# Side-chain changes in a minibinder for an HxlR-type protein

An arginine, long and positively charged, stands out among the leucines, isoleucines and valines of a largely helical site. The site belongs to an HTH hxlR-type domain-containing protein from Thermococcaceae, and its designed partner is a two-helix minibinder of 67 residues.

Target sequence: MGDAPPILVTPGGEEVIRKLVLRALNENQRLILRSISGRHRSLNSLLEELSRKERKALSTLKLNARILKELGLIDYGTKENPRPVRLTEHGRMILSLLEVDGHE

Starting binder sequence: SEIEEALEILRGKIKFMRIGLKLLQEFNKRGLLDTPEGKADLRELKRILKEMEEQAEAMEEEIEAMQ

Structure prediction before any mutation:
């Protein structure tokens, strides 16, 4: 009976994705995504810097980094197999949505 | 040609939509989108993606008919 709000003749899917991403990813997750630059040798190096700089608990940042990895947006090594923290292709895509206000 | 260029753009958008929908479905499994609004928006994304895929198929058929 009631109609959904109008959508442009062409699909507006990017805007719907952006809205859902903004609702689903919290401030800490977005902070971590923005902060990966390739200059950090490990996740711990990045998160210790963020903890000091942003006055956030390290445990909170570690939890959110694990969630981002499980979602496939970032990758990082372990103590047994060390690797620098990096954005995945999917992570770069998501970050671009968060930093651009749905450029049309 | 113009239709081939339009199809390439549409294919890129479809790829983006598929990745976005997959990620949002993972968010939903974790309860991050567990609201009526989130569920409705996920259904809308599926509908939009289906329409885009049908449009791309139609354009592919049109291009094949021109050959």
């Amino acid at each position: 009976m009631g109609d959904a709000p109008p959508i442009l003749v062409t699909p507006g899917g990017e805007e719907v994705i952006r809205k859902l991403v903004l609702r689903a990813l919290n401030e800490n997750q977005r902070l971590i995504l923005r902060s990966i630059s390739g200059r950090h040798r490990s996740l711990n190096s990045l998160l210790e810097e963020l903890s000091r700089k942003e006055r956030k608990a390290l445990s909170t940042l570690k939890l959110n980094a694990r969630i981002l990895k499980e979602l496939g947006l970032i990758d990082y090594g372990t103590k047994e197999n060390p690797r620098p923290v990096r954005l995945t292709e999917h992570g770069r895509m998501i970050l671009s949505l968060l930093e651009v206000d749905g450029h049309e | 040609s113009e239709i081939e260029e339009a199809l390439e753009i549409l294919r890129g958008k479809i790829k983006f939509m598929r990745i976005g929908l997959k990620l949002l479905q993972e968010f939903n499994k974790r309860g991050l989108l567990d609201t009526p609004e989130g569920k409705a928006d996920l259904r809308e994304l599926k509908r939009i993606l289906k329409e885009m895929e049908e449009q791309a198929e139609a354009m592919e058929e049109e291009i094949e008919a021109m050959q």

All structures and binding outcomes here are computed predictions, not measurements. Each mutant is made from, and compared with, the working design, meaning the best binder so far.

Mutant 1. The predicted effect on affinity of L to N at position 24 with E to F at position 26 is detrimental. In the binder's first helix, L24 rests on target I17 and L20, while E26 only grazes target L71. The mutant cannot be placed reliably on the target. Losing a hydrophobic contact is a plausible cause, but neither change is tested alone.

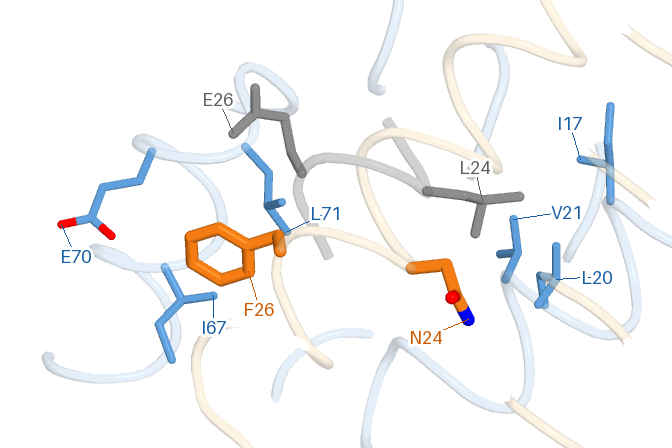
Binder L to N at position 24 and E to F at position 26 near target I17, L20 and L71, with old side chains gray, new ones orange and target residues blue. The close-ups each come from a single predicted structure, whose polar contacts are dashed; the discussion ignores those that don't recur across predictions.

Mutant 2. G to L at position 20 with D to L at position 41 is predicted to yield a far looser binder. Binder G20 lightly brushes target I17 and M93, and D41, in the second helix, forms a salt bridge with target R23. Leucine cannot keep that bridge, but the mutant's placement is uncertain and either change could be responsible.

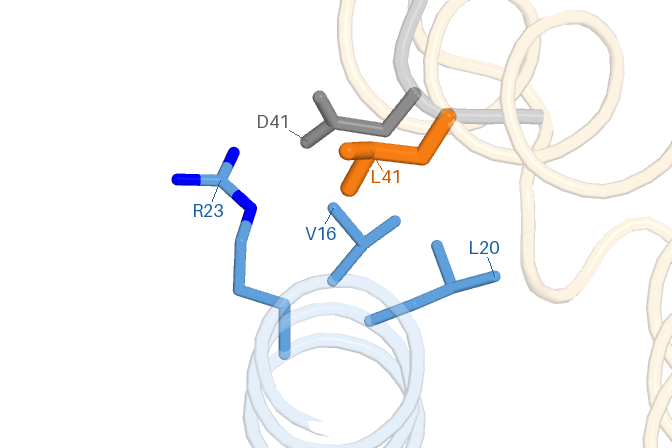
Binder D to L at position 41, with target V16, L20 and R23.

Mutant 3. For E to I at position 44, the prediction is essentially no change in affinity. This second-helix glutamate has no steady partner, and isoleucine only just reaches target V16, probably too little to matter. The starting binder remains the working design.

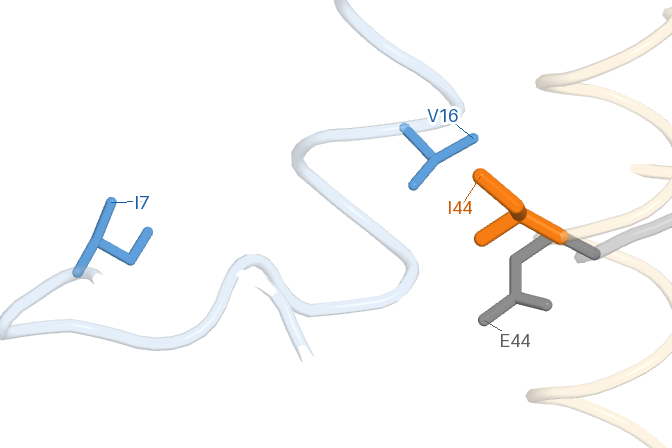
Binder E to I at position 44, with target I7 and V16.

Mutant 4. Against the working design, F to W at position 27 likely wins on predicted binding. The first-helix phenylalanine contacts target A24, L25 and L71. Tryptophan keeps these, adds target V21, L73 and I94, and hydrogen bonds to the backbone of L71. Its larger ring appears to fill the hydrophobic pocket better while offering an NH donor that phenylalanine lacks. The change is carried forward.

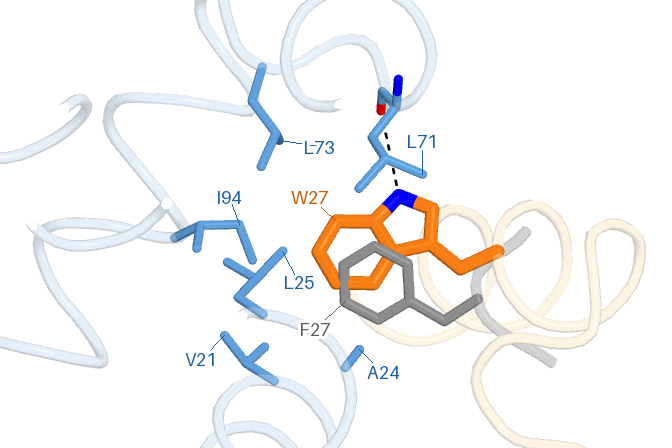
Binder F to W at position 27, with target V21, A24, L25, L71, L73 and I94.

Mutant 5. The expected effect on affinity of G to M at position 20 is beneficial. Glycine scarcely reaches target I17 and M93, whereas methionine lies against both and against I94. A flexible nonpolar chain probably fills space that glycine leaves empty. The working design gains M20.

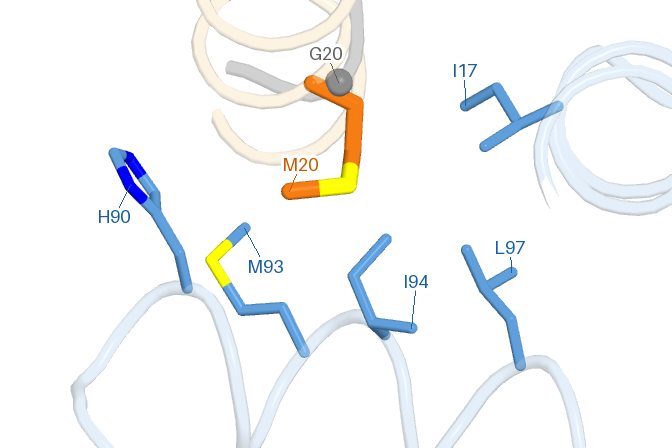
Binder G to M at position 20, with target I17, M93 and I94.

Mutant 6. D to I at position 41 yields a far looser binder in the prediction. In the working design, the aspartate touches target V16 and L20 and forms salt bridges with target K19 and R23. Isoleucine retains only L20, suggesting that a nonpolar contact cannot replace charge pairing here.

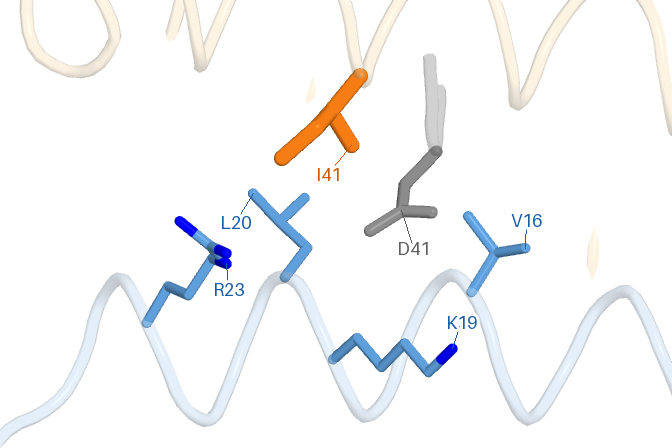
Binder D to I at position 41, with target V16, K19, L20 and R23.

Mutant 7. For L to E at position 32, the predicted outcome is a loss of affinity. This loop leucine covers target A24 and L71, and glutamate keeps only L71. A carboxylate is costly to shield from water, which may make it a poor match for this nonpolar patch.

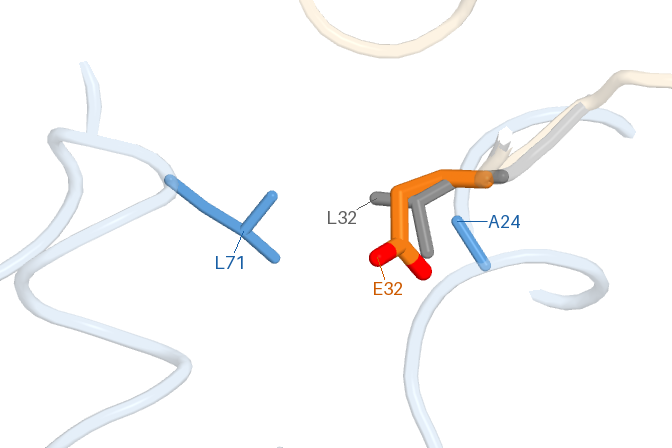
Binder L to E at position 32, with target A24 and L71.

Mutant 8. L to F at position 23 likely ties with the working design on predicted binding. The first-helix leucine meets target H90 and I94, and phenylalanine also reaches L71, G72 and L73. The wider contact brings no evident benefit, so leucine stays.

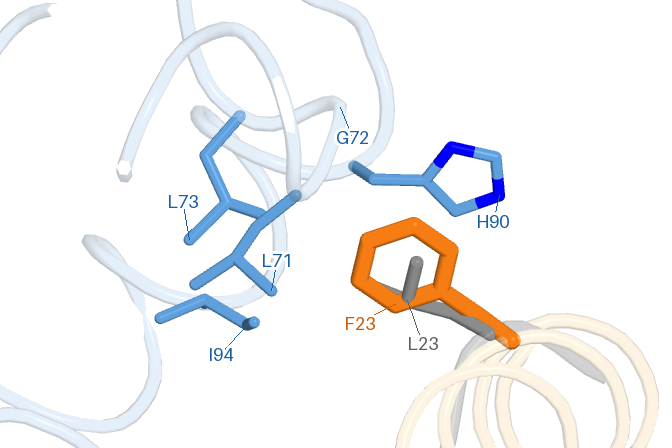
Binder L to F at position 23, with target L71, G72, L73, H90 and I94.

Mutant 9. From Q to M at position 55, no real effect on affinity is expected. This second-helix glutamine has no stable contact in the working design, while methionine finds target P5. That proline lies near the chain's end and may be too mobile to offer much.

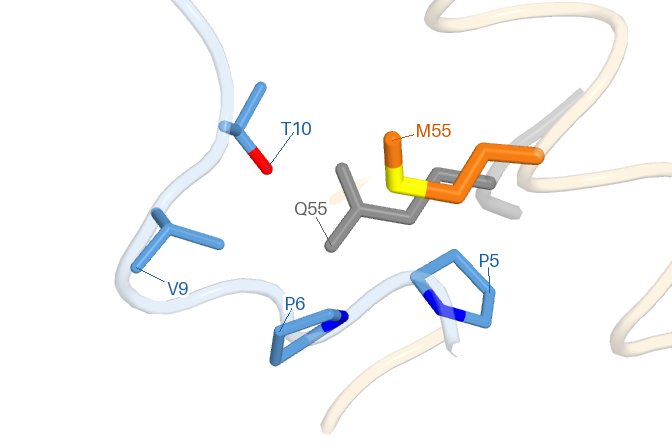
Binder Q to M at position 55, with target P5, P6, V9 and T10.

Mutant 10. L to F at position 45 is modelled to give a far looser binder. From the second helix, leucine fits against target G13, V16 and I17. Phenylalanine keeps only I17, and binder D41 loses target V16. The rigid ring may be too bulky for these closely set helices.

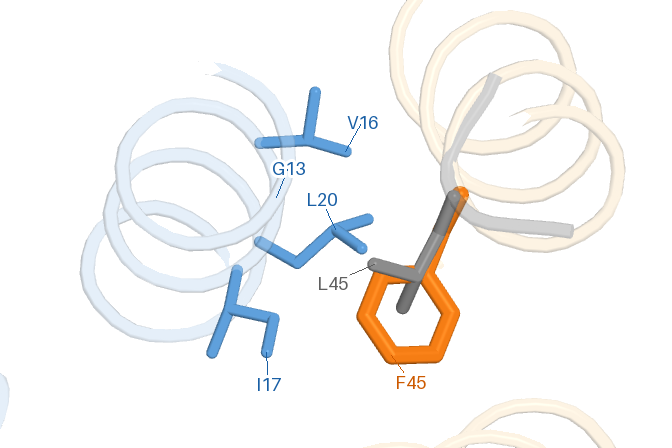
Binder L to F at position 45, with target G13, V16, I17 and L20.

Mutant 11. For F to D at position 16, predicted affinity is about unchanged. The first-helix ring leans on target M93 and L97, and aspartate retains just M93. Tolerance of so drastic a swap suggests that the ring contributes little.

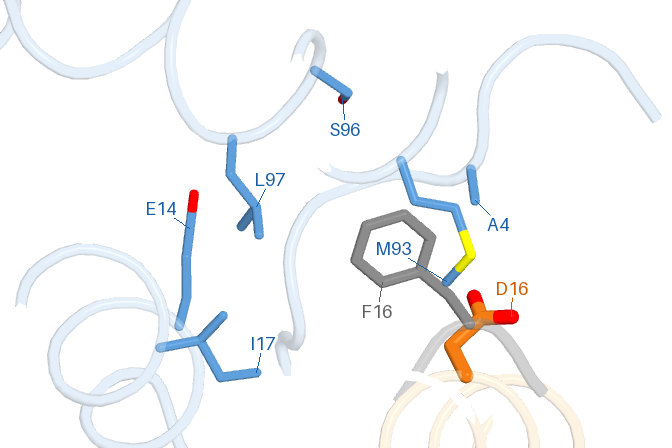
Binder F to D at position 16, with target M93 and L97.

Mutant 12. F to K at position 16 is predicted to tie with the working design. Lysine likewise holds target M93 and loses L97. With either charge accepted, the position is probably partly exposed to water. Binder F16 stays.

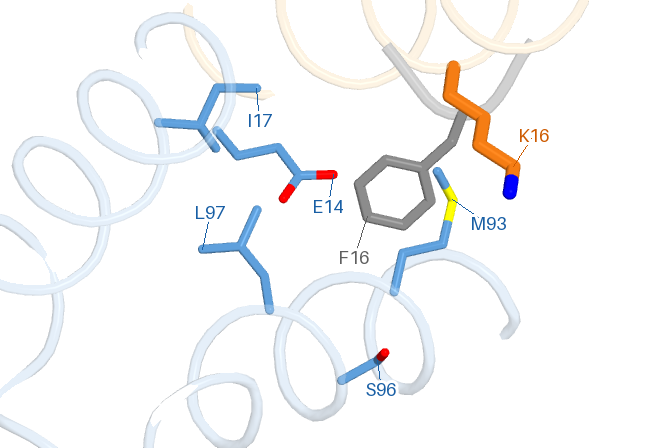
Binder F to K at position 16, with target E14, M93 and L97.

Mutant 13. The computed effect on affinity of L to V at position 24 with G to R at position 38 is strongly detrimental. Valine loses leucine's contacts with target I17 and L20. Binder G38, in the second helix, skims target L20 and R23, and arginine there finds no steady partner. Valine's shorter reach, arginine's bulk and charge, or both could be responsible.

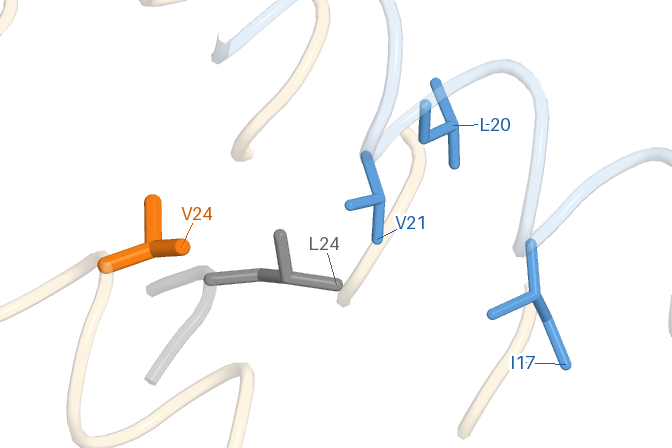
Binder L to V at position 24, with target I17, L20 and V21.

Mutant 14. M to H at position 17 with E to A at position 37 is predicted to yield a tighter binder. The first-helix methionine touches only target G13. Histidine contacts target G12, G13, E14 and I17 and hydrogen bonds to the G13 backbone, while binder K13 gains a salt bridge with target E14. Position 37, in the second helix, grazes target R23 before and after. The changes are not separated here, and both are carried forward.

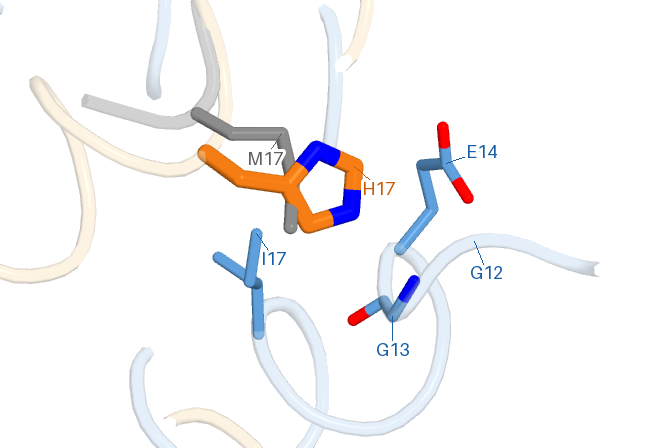
Binder M to H at position 17, with target G12, G13, E14 and I17.

Mutant 15. For H to L at position 17, a loss of affinity is predicted. Leucine still meets target G13 and I17 but loses G12, E14 and the hydrogen bond. The bridge from binder K13 to target E14 also disappears. A polar ring seems better suited to the backbone where the target's loop enters a helix.

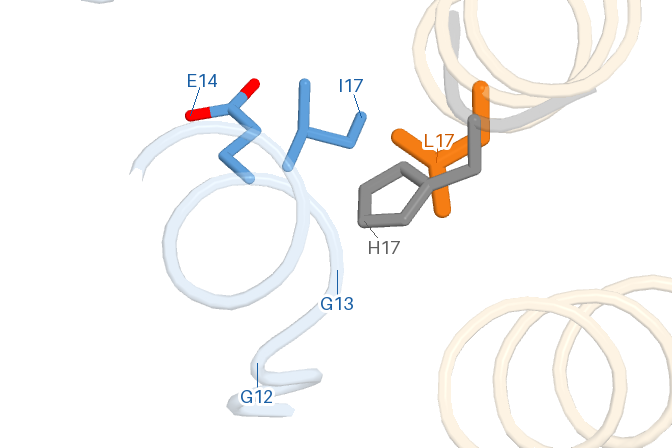
Binder H to L at position 17, with target G12, G13, E14 and I17.

Mutant 16. L to E at position 33 with E to M at position 62 likely ties on modelled binding. In the binder's loop, E33 keeps leucine's contact with target L20 and adds A24 and a salt bridge with R23. Position 62 has no steady contact either way. Losses elsewhere, including binder W27 against target I94, may offset the gains. Neither change is kept.

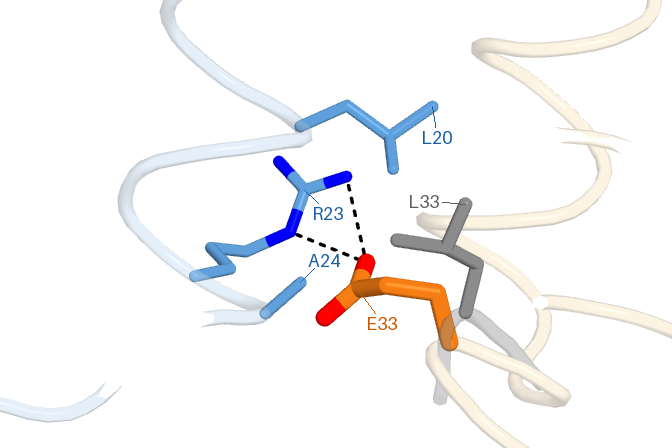
Binder L to E at position 33, with target L20, R23 and A24.

Mutant 17. No appreciable effect on affinity is expected from E to L at position 44. Leucine firms up a marginal contact with target V16, while binder K13 loses its bridge to target E14. As with isoleucine, extra nonpolar surface here seems to add little.

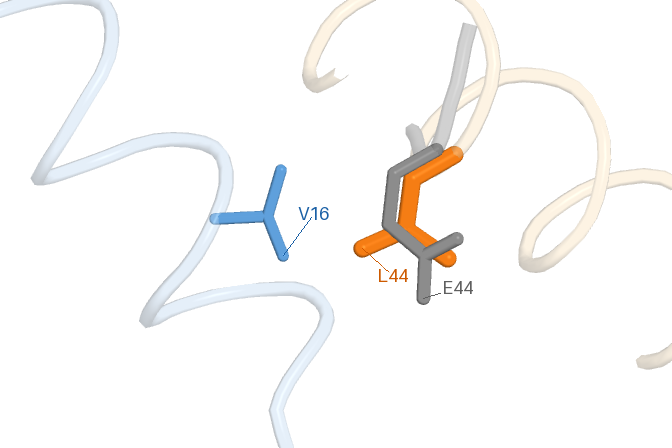
Binder E to L at position 44, with target V16.

Mutant 18. G to Y at position 38 is expected to give a looser binder. Tyrosine presses on target L20, which glycine only skims, but binder F16, W27 and L32 lose target L97, I94 and A24, respectively. A large side chain here may wedge the proteins apart.

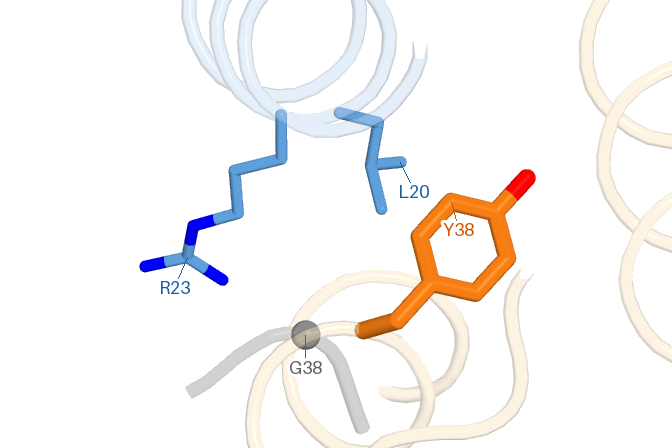
Binder G to Y at position 38, with target L20 and R23.

Mutant 19. For H to T at position 17 with M to K at position 20, the predicted outcome is a large loss of affinity. Threonine holds none of histidine's contacts. Lysine keeps target I17 and M93 but loses I94 and brings a charge to a nonpolar patch. Either change could account for the result.

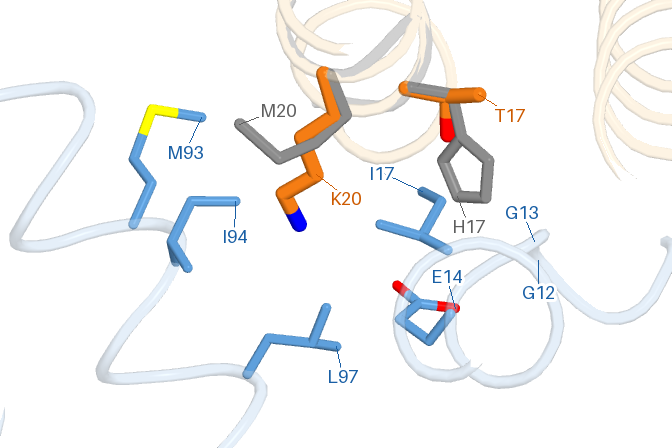
Binder H to T at position 17 and M to K at position 20, with target G13, I17, M93 and I94.

The best design overall is mutant 14, predicted to bind far better than the start. It carries M to H at position 17, G to M at position 20, F to W at position 27 and E to A at position 37.

Final binder sequence: SEIEEALEILRGKIKFHRIMLKLLQEWNKRGLLDTPAGKADLRELKRILKEMEEQAEAMEEEIEAMQ

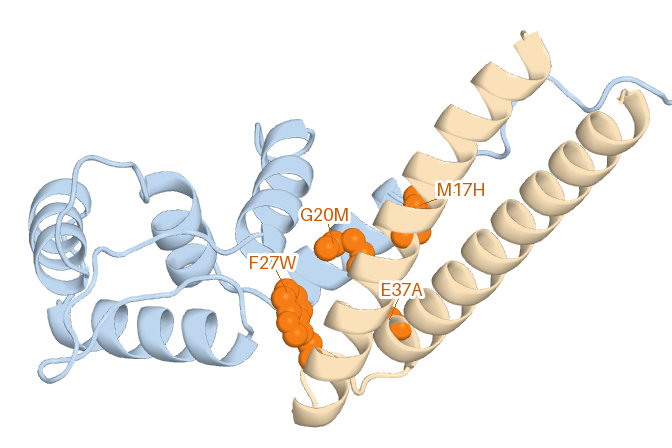
The final complex, with the target pale blue, the binder pale orange and side chains that differ from the start as orange spheres.

Against this target, the predictions favor a closely fitted hydrophobic core. That means tryptophan at binder position 27, reaching the backbone of target L71, a flexible nonpolar methionine at 20, and leucines at 32, 45 and probably 24. They also favor specific polar partners: histidine at 17 for the backbone of target G13, and aspartate at 41 for target R23.

Binder positions 16, 23, 44 and 55 tolerate the changes tried without predicted gain, so a new contact need not mean a better design. The predictions argue against a nonpolar residue at 41, a negative charge at 32, and bulky rings at 38 or 45. Less certainly, because these appear only in paired changes, they disfavor a charge at 20 and a shorter or polar side chain at 24.